Researcher: The target is an archaeal polymerase nucleotidyl transferase domain-containing protein.

Target sequence: MKPAKTLYPNQEEIHKRILSFIETQLVPEVSEAYLTGSVVRREFGRYVEEYHGHNGSDIDLVVMINKEYIPKAWKNLNTEKTWFDLYSGGKIEIEGIYHQLDLLVVKEGMESFAVQRMNDLGWIVEKVR

Starting minibinder: SYEERVRAIADAIEGAEDSEYIYSEAKKQLQDLVNDPEGRAVIREVFREEDSPKVMLAYEVFLMLLEEMQ

The predicted pose of the binder on its target:
Amino acid sequence: MKPAKTLYPNQEEIHKRILSFIETQLVPEVSEAYLTGSVVRREFGRYVEEYHGHNGSDIDLVVMINKEYIPKAWKNLNTEKTWFDLYSGGKIEIEGIYHQLDLLVVKEGMESFAVQRMNDLGWIVEKVR
Amino acid sequence: SYEERVRAIADAIEGAEDSEYIYSEAKKQLQDLVNDPEGRAVIREVFREEDSPKVMLAYEVFLMLLEEMQ
């Protein structure tokens, strides 16, 4: 069962820190990137107890990049059945706990589909590239 | 309840480390629910609340199952 989450009180400051962190994670070859999830909903926080190895909200980023330029530091989780491949990036420490960067790397040729799908699903997104 | 079942499915998916396991588990667990309008509505509501890419993968499996019903 997913534990309760305590939201950070200053979501705007957290958002600015996350944007700066994202810039350290991206390479110039990323042509577009869309931030989504609890960061953009102002619901970023920490769990009252660990949940499947996570101590709080993840940073969810949809990324458009040609596969030959994908950084080796990004760990691939092999998502053959959808419009993105899931990778994990680095972590940012906020208030003494680490928050994971999740990268939804759009499969080559599915860029327009991805944008339409995010819209159709009602995702709140912030274009950061 | 459908809500309890769907939240349990999301929890199991969140614990998975491998995308092939996420796909097969989502397909297995969602298949019974997709035929019931109440089940579909609860899936949409609960999975919309999640900011987990693993749950987002499971939602794509749900959409695939809906298409197969056609």

Modeller: All structures and binding effects here are computed predictions rather than measurements.

Researcher: What is the expected effect of the binder mutation L63Q?

Modeller: It is expected to diminish binding. Leu63, on binder helix 4, only grazes target Arg117 and Leu121, yet with glutamine no reliable bound arrangement emerges. Such light contact hardly explains the loss.

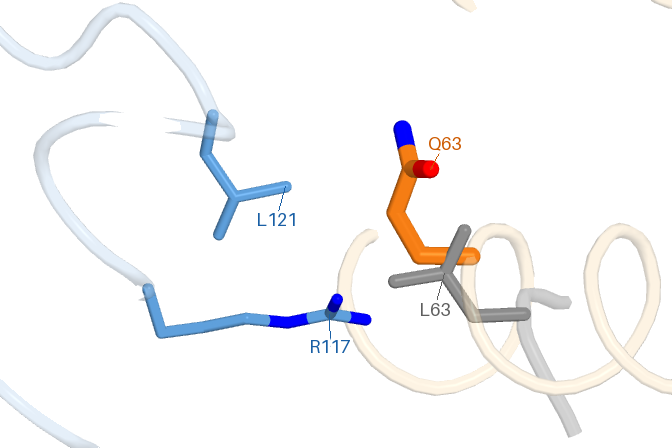
L63Q beside target Arg117 and Leu121, with the old side chain gray, the new one orange and target residues blue. The close-ups each come from a single predicted structure, whose polar contacts are dashed; the text follows the consensus of the predictions, so the two can differ.

Researcher: Does the D11H candidate bind better or worse than the best design so far?

Modeller: Worse; predicted binding drops. Asp11, on binder helix 1, hydrogen-bonds to target Tyr51, His52 and the backbone of Met1. Histidine leaves the binder's placement uncertain, perhaps because its larger ring cannot reproduce the carboxylate's hydrogen bonds.

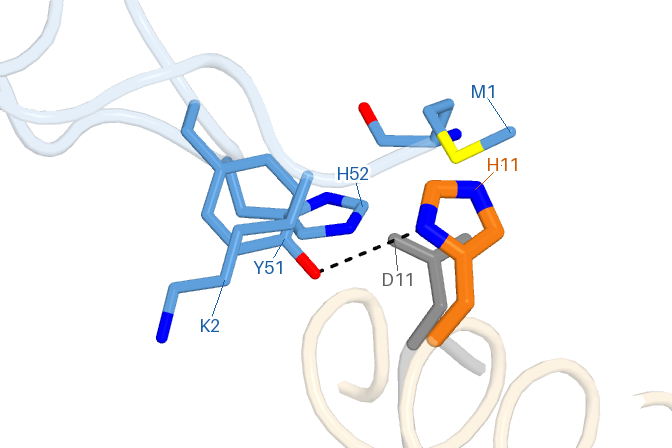
D11H with target Met1, Lys2, Tyr51 and His52.

Researcher: Would E60K keep, gain or lose binding?

Modeller: It is likely to lose a great deal. Glu60, on binder helix 4, forms a salt bridge with target Arg117, hydrogen-bonds to Trp83 and rests against Thr82. Lysine yields no convincing complex, plausibly because it brings a positive charge toward the arginine and cannot accept the hydrogen bond.

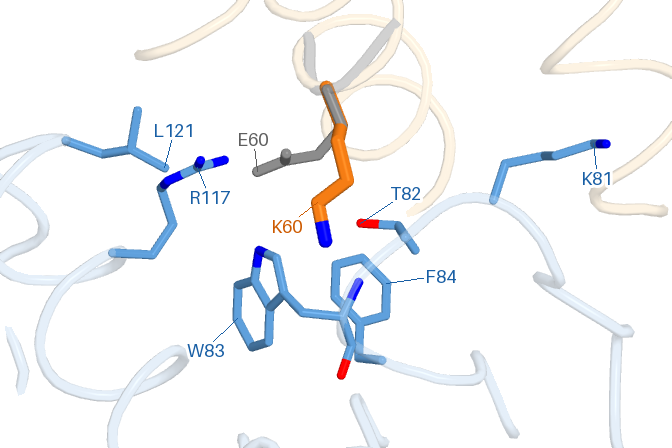
E60K overlaid on the earlier design's pose, with target Thr82, Trp83 and Arg117.

Researcher: How should Y23I rank against the best design so far?

Modeller: About level in predicted binding, so it is not adopted. Tyr23, on binder helix 2, lies against target Lys81, whereas isoleucine just brushes Glu80. The aromatic contact appears dispensable.

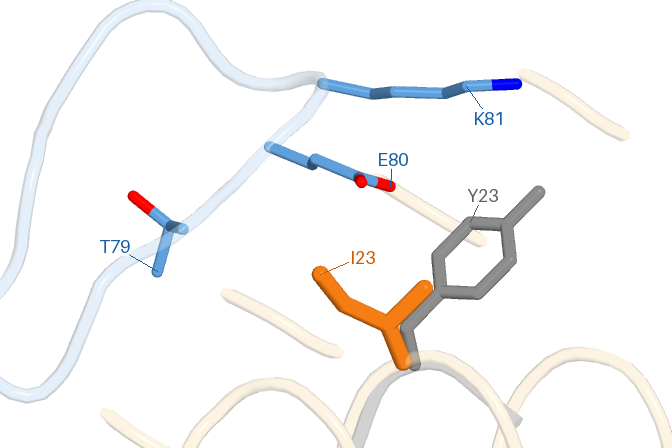
Y23I near target Thr79, Glu80 and Lys81.

Researcher: What is the expected outcome of L57N?

Modeller: Probably diminished binding. Leu57, on binder helix 4, nestles against target Thr79, Thr82 and Phe84. With asparagine, the binder has no well-defined position. A polar amide presumably suits the phenylalanine ring and threonine methyl groups less well than leucine does.

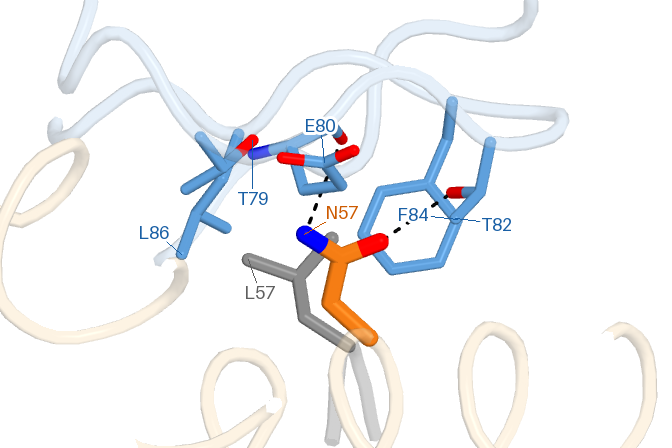
L57N among target Thr79, Thr82, Phe84 and Leu86.

Researcher: Does the binder bind better with G15S?

Modeller: No, it is predicted to bind worse. Gly15, on binder helix 1, makes only glancing contact with target His52, and the serine candidate cannot be placed reliably. There may be little room for a side chain here.

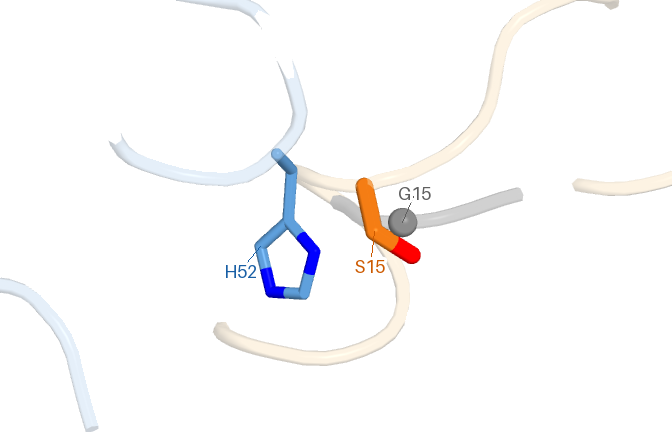
G15S beside target His52.

Researcher: What effect should E50Q have?

Modeller: Essentially none is expected, so glutamate stays. Glu50, in a binder loop, forms a salt bridge with target Lys2. Glutamine hydrogen-bonds to the same lysine, suggesting that the negative charge is unnecessary.

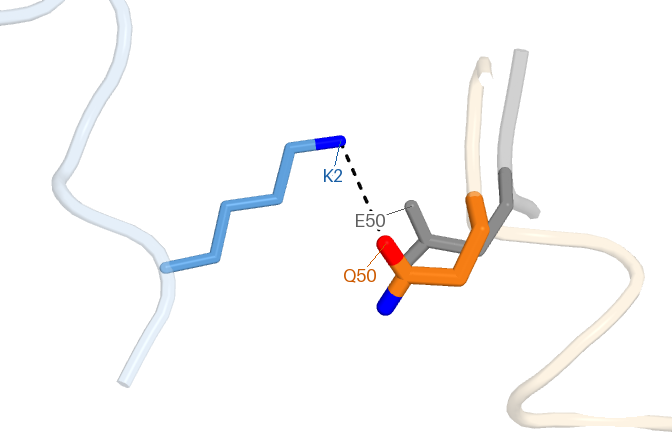
E50Q with target Lys2.

Researcher: Is binding better or worse with S52T?

Modeller: Worse, by prediction. Ser52, in the binder loop before helix 4, has no persistent target contact, yet threonine leaves the complex uncertain. The contacts do not explain this; the branched side chain might disturb the loop's shape.

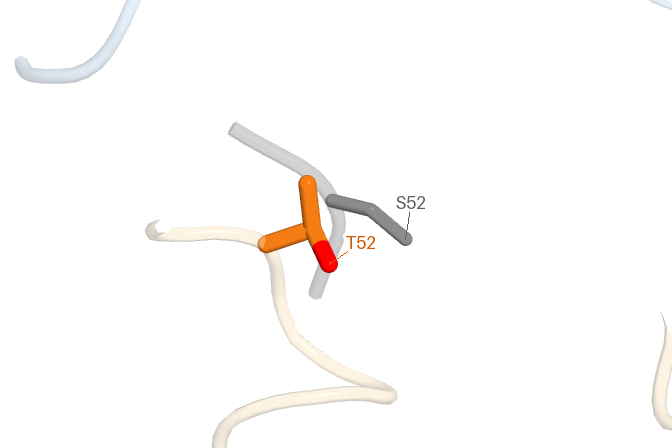
S52T, with no target residue near enough to draw.

Researcher: Is P53V likely to keep, gain or lose binding?

Modeller: Likely to gain, and it becomes the best design so far. Like proline, valine on binder helix 4 sits against target Asp60, Leu86, Asp102 and Leu104. Elsewhere, binder Ser19 gains packing with target Leu77, and binder Leu57 with target Leu86. Binder Asp51 loses packing with target Gly37 but also escapes the like charge of target Asp60. Valine may let the binder settle more comfortably while preserving nonpolar contact with the leucines.

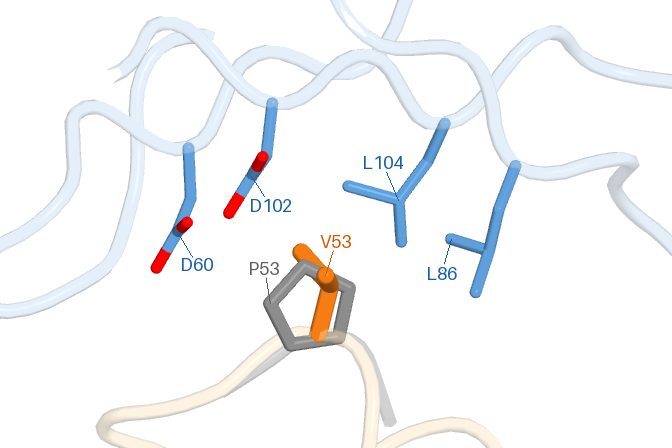
P53V among target Asp60, Leu86, Asp102 and Leu104.

Researcher: Where does adding E60R rank against that design?

Modeller: Far below it in predicted binding. Binder Glu60 still pairs with target Arg117 and hydrogen-bonds to Trp83, while arginine gives no dependable complex. Both positive replacements fare badly, which points to a need for an acidic partner here.

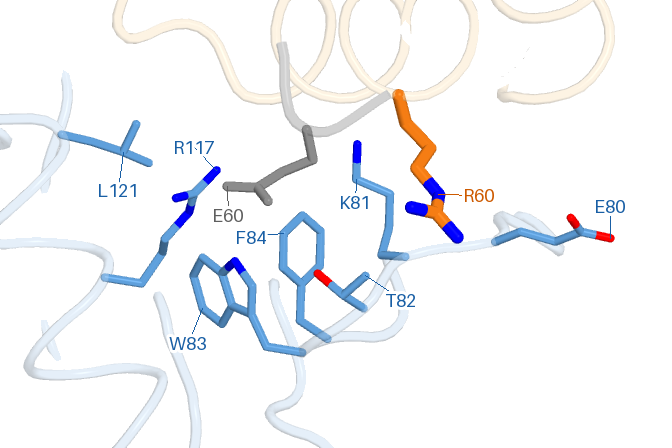
E60R with target Thr82, Trp83, Phe84 and Arg117.

Researcher: What outcome is expected for Y59W?

Modeller: Probably weaker binding. Either ring, on binder helix 4, leans on target Leu121. With tryptophan, however, binder Asp51 loses a salt bridge to target Arg41 and again approaches target Asp60, while binder Ser19 loses packing with target Leu77 and Asn78. New contacts with target Ser38 and Arg117 apparently do not compensate. The bulkier ring may shift the whole interface.

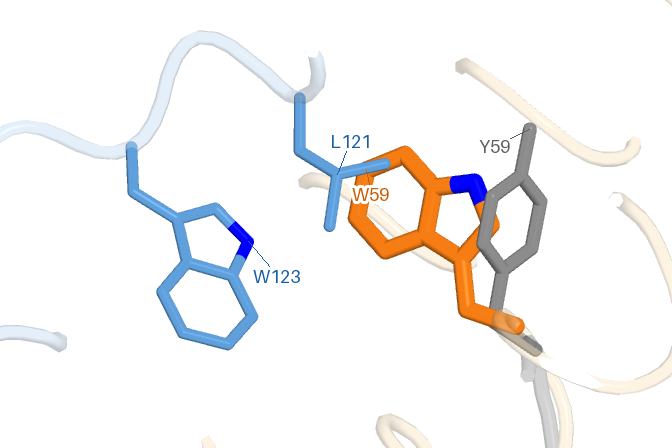
Y59W beside target Leu121 and Trp123.

Researcher: Does S19G make the binder bind better?

Modeller: Yes, far better in the predictions, and it is carried forward with P53V. Ser19, on binder helix 2, hydrogen-bonds to the backbone of target Leu77 and touches Leu77, Asn78 and Thr79. Glycine makes a backbone-to-backbone hydrogen bond with that leucine, so removing the side chain may let the main chains meet more closely. Binder Glu14 also gains a salt bridge to target Lys2, although binder Leu57 and Glu60 lose packing with target Thr79 and Thr82, respectively.

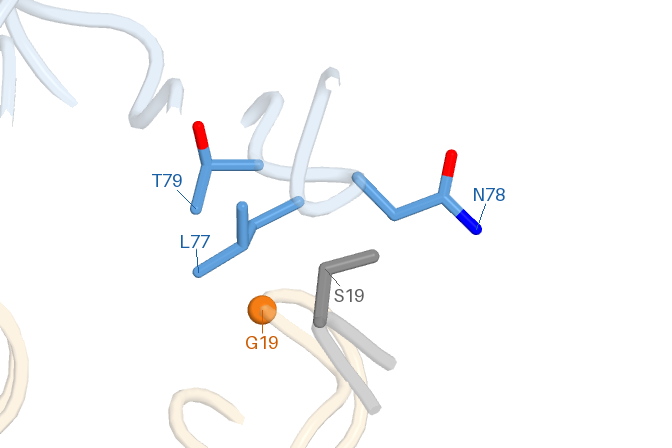
S19G with target Leu77, Asn78 and Thr79.

Researcher: What should E20K do to binding?

Modeller: It is expected to weaken it. Binder Glu20 shares a backbone hydrogen bond with target Asn78 and sits near the like charge of target Glu80. Lysine retains that bond and packs against both residues, and binder Leu57 regains contact with target Thr79. These changes look favorable, so they leave the loss unexplained.

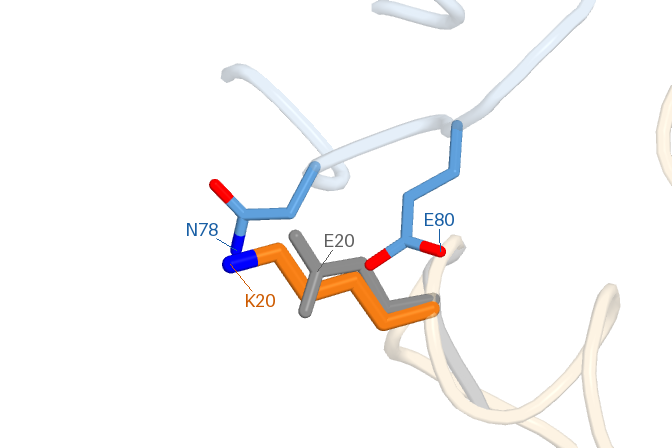
E20K beside target Asn78 and Glu80.

Researcher: Would the E17M candidate bind better or worse than the best design so far?

Modeller: Far worse; computed binding drops sharply. Glu17, in a binder loop, only skims target Leu77, and methionine finds no lasting contact. Binder Glu14 trades its salt bridge with target Lys2 for packing against His52. That may contribute, though the size of the loss is hard to explain from contacts.

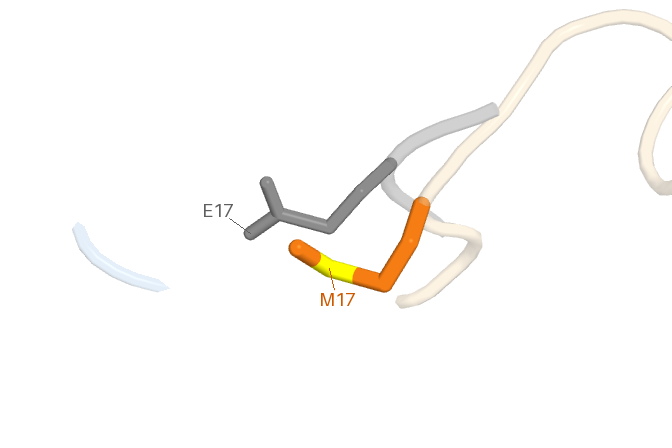
E17M, with no target residue close enough to show.

Researcher: Does D18N keep, gain or lose binding?

Modeller: It is predicted to lose binding. Asp18, in the same binder loop, hydrogen-bonds to target Asn78, whereas asparagine merely brushes Leu77 and Asn78. The charged carboxylate is plausibly the better hydrogen-bond acceptor.

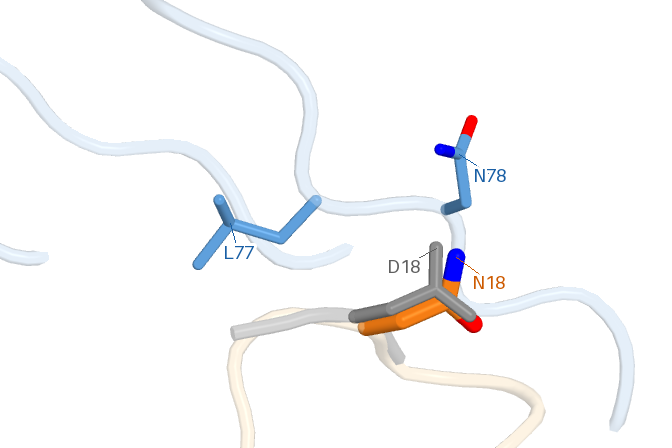
D18N near target Leu77 and Asn78.

Researcher: How does E50R rank against the best design so far?

Modeller: Above it in predicted binding, so it is kept. Binder Glu50's salt bridge with target Lys2 gives way to two neighboring positive charges, which looks unfavorable. However, binder Asp11 gains a hydrogen bond to that lysine's backbone, and binder Tyr59 gains packing with target Arg117. These may outweigh a salt bridge that E50Q already suggests is expendable.

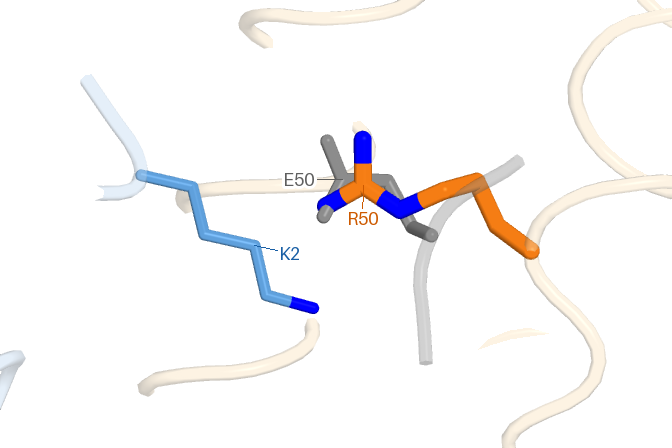
E50R with target Lys2.

Researcher: Which design is best overall?

Modeller: The one carrying S19G/E50R/P53V, predicted to bind far better than the start, with a confidently modelled interface.

Its sequence: SYEERVRAIADAIEGAEDGEYIYSEAKKQLQDLVNDPEGRAVIREVFRERDSVKVMLAYEVFLMLLEEMQ

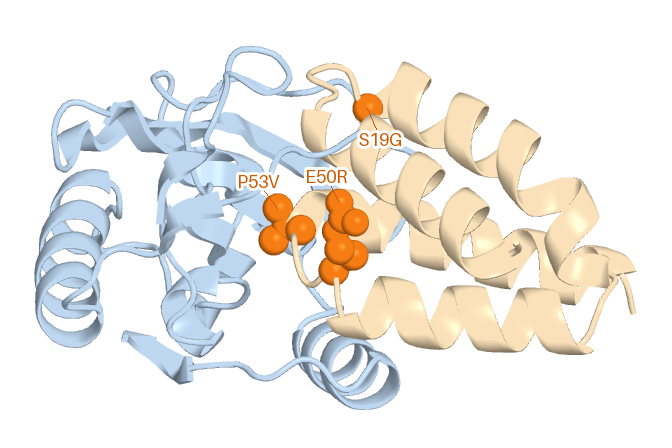
The final complex, with the target pale blue, the binder pale orange and side chains that differ from the start as orange spheres.

Researcher: What does this target want from a binder?

Modeller: The predictions favor a nonpolar face on binder helix 4: compact Val53 against target Leu86 and Leu104, and Leu57 against target Phe84 and Leu86. Binder Met56, though never varied, lies among target Trp83, Phe84, Met118 and Trp123. Alongside, they strongly favor binder Glu60 over a positive residue, facing target Arg117 and Trp83.

Along the target's Leu77 and Asn78 loop, they favor backbone pairing through binder Gly19 and Glu20, with acidic Glu17 and Asp18 retained. Binder Asp11 and Glu14 engage target Lys2, and binder Asp51 pairs with target Arg41. Binder position 23 tolerates isoleucine, while position 50 does better with arginine.

On the binder, the predictions argue against polar amides replacing Leu57 or Leu63, and against enlarging Asp11, Gly15, Ser52 or Tyr59. They also caution against choosing charges by the nearest target residue alone, which would misjudge both E20K and E50R.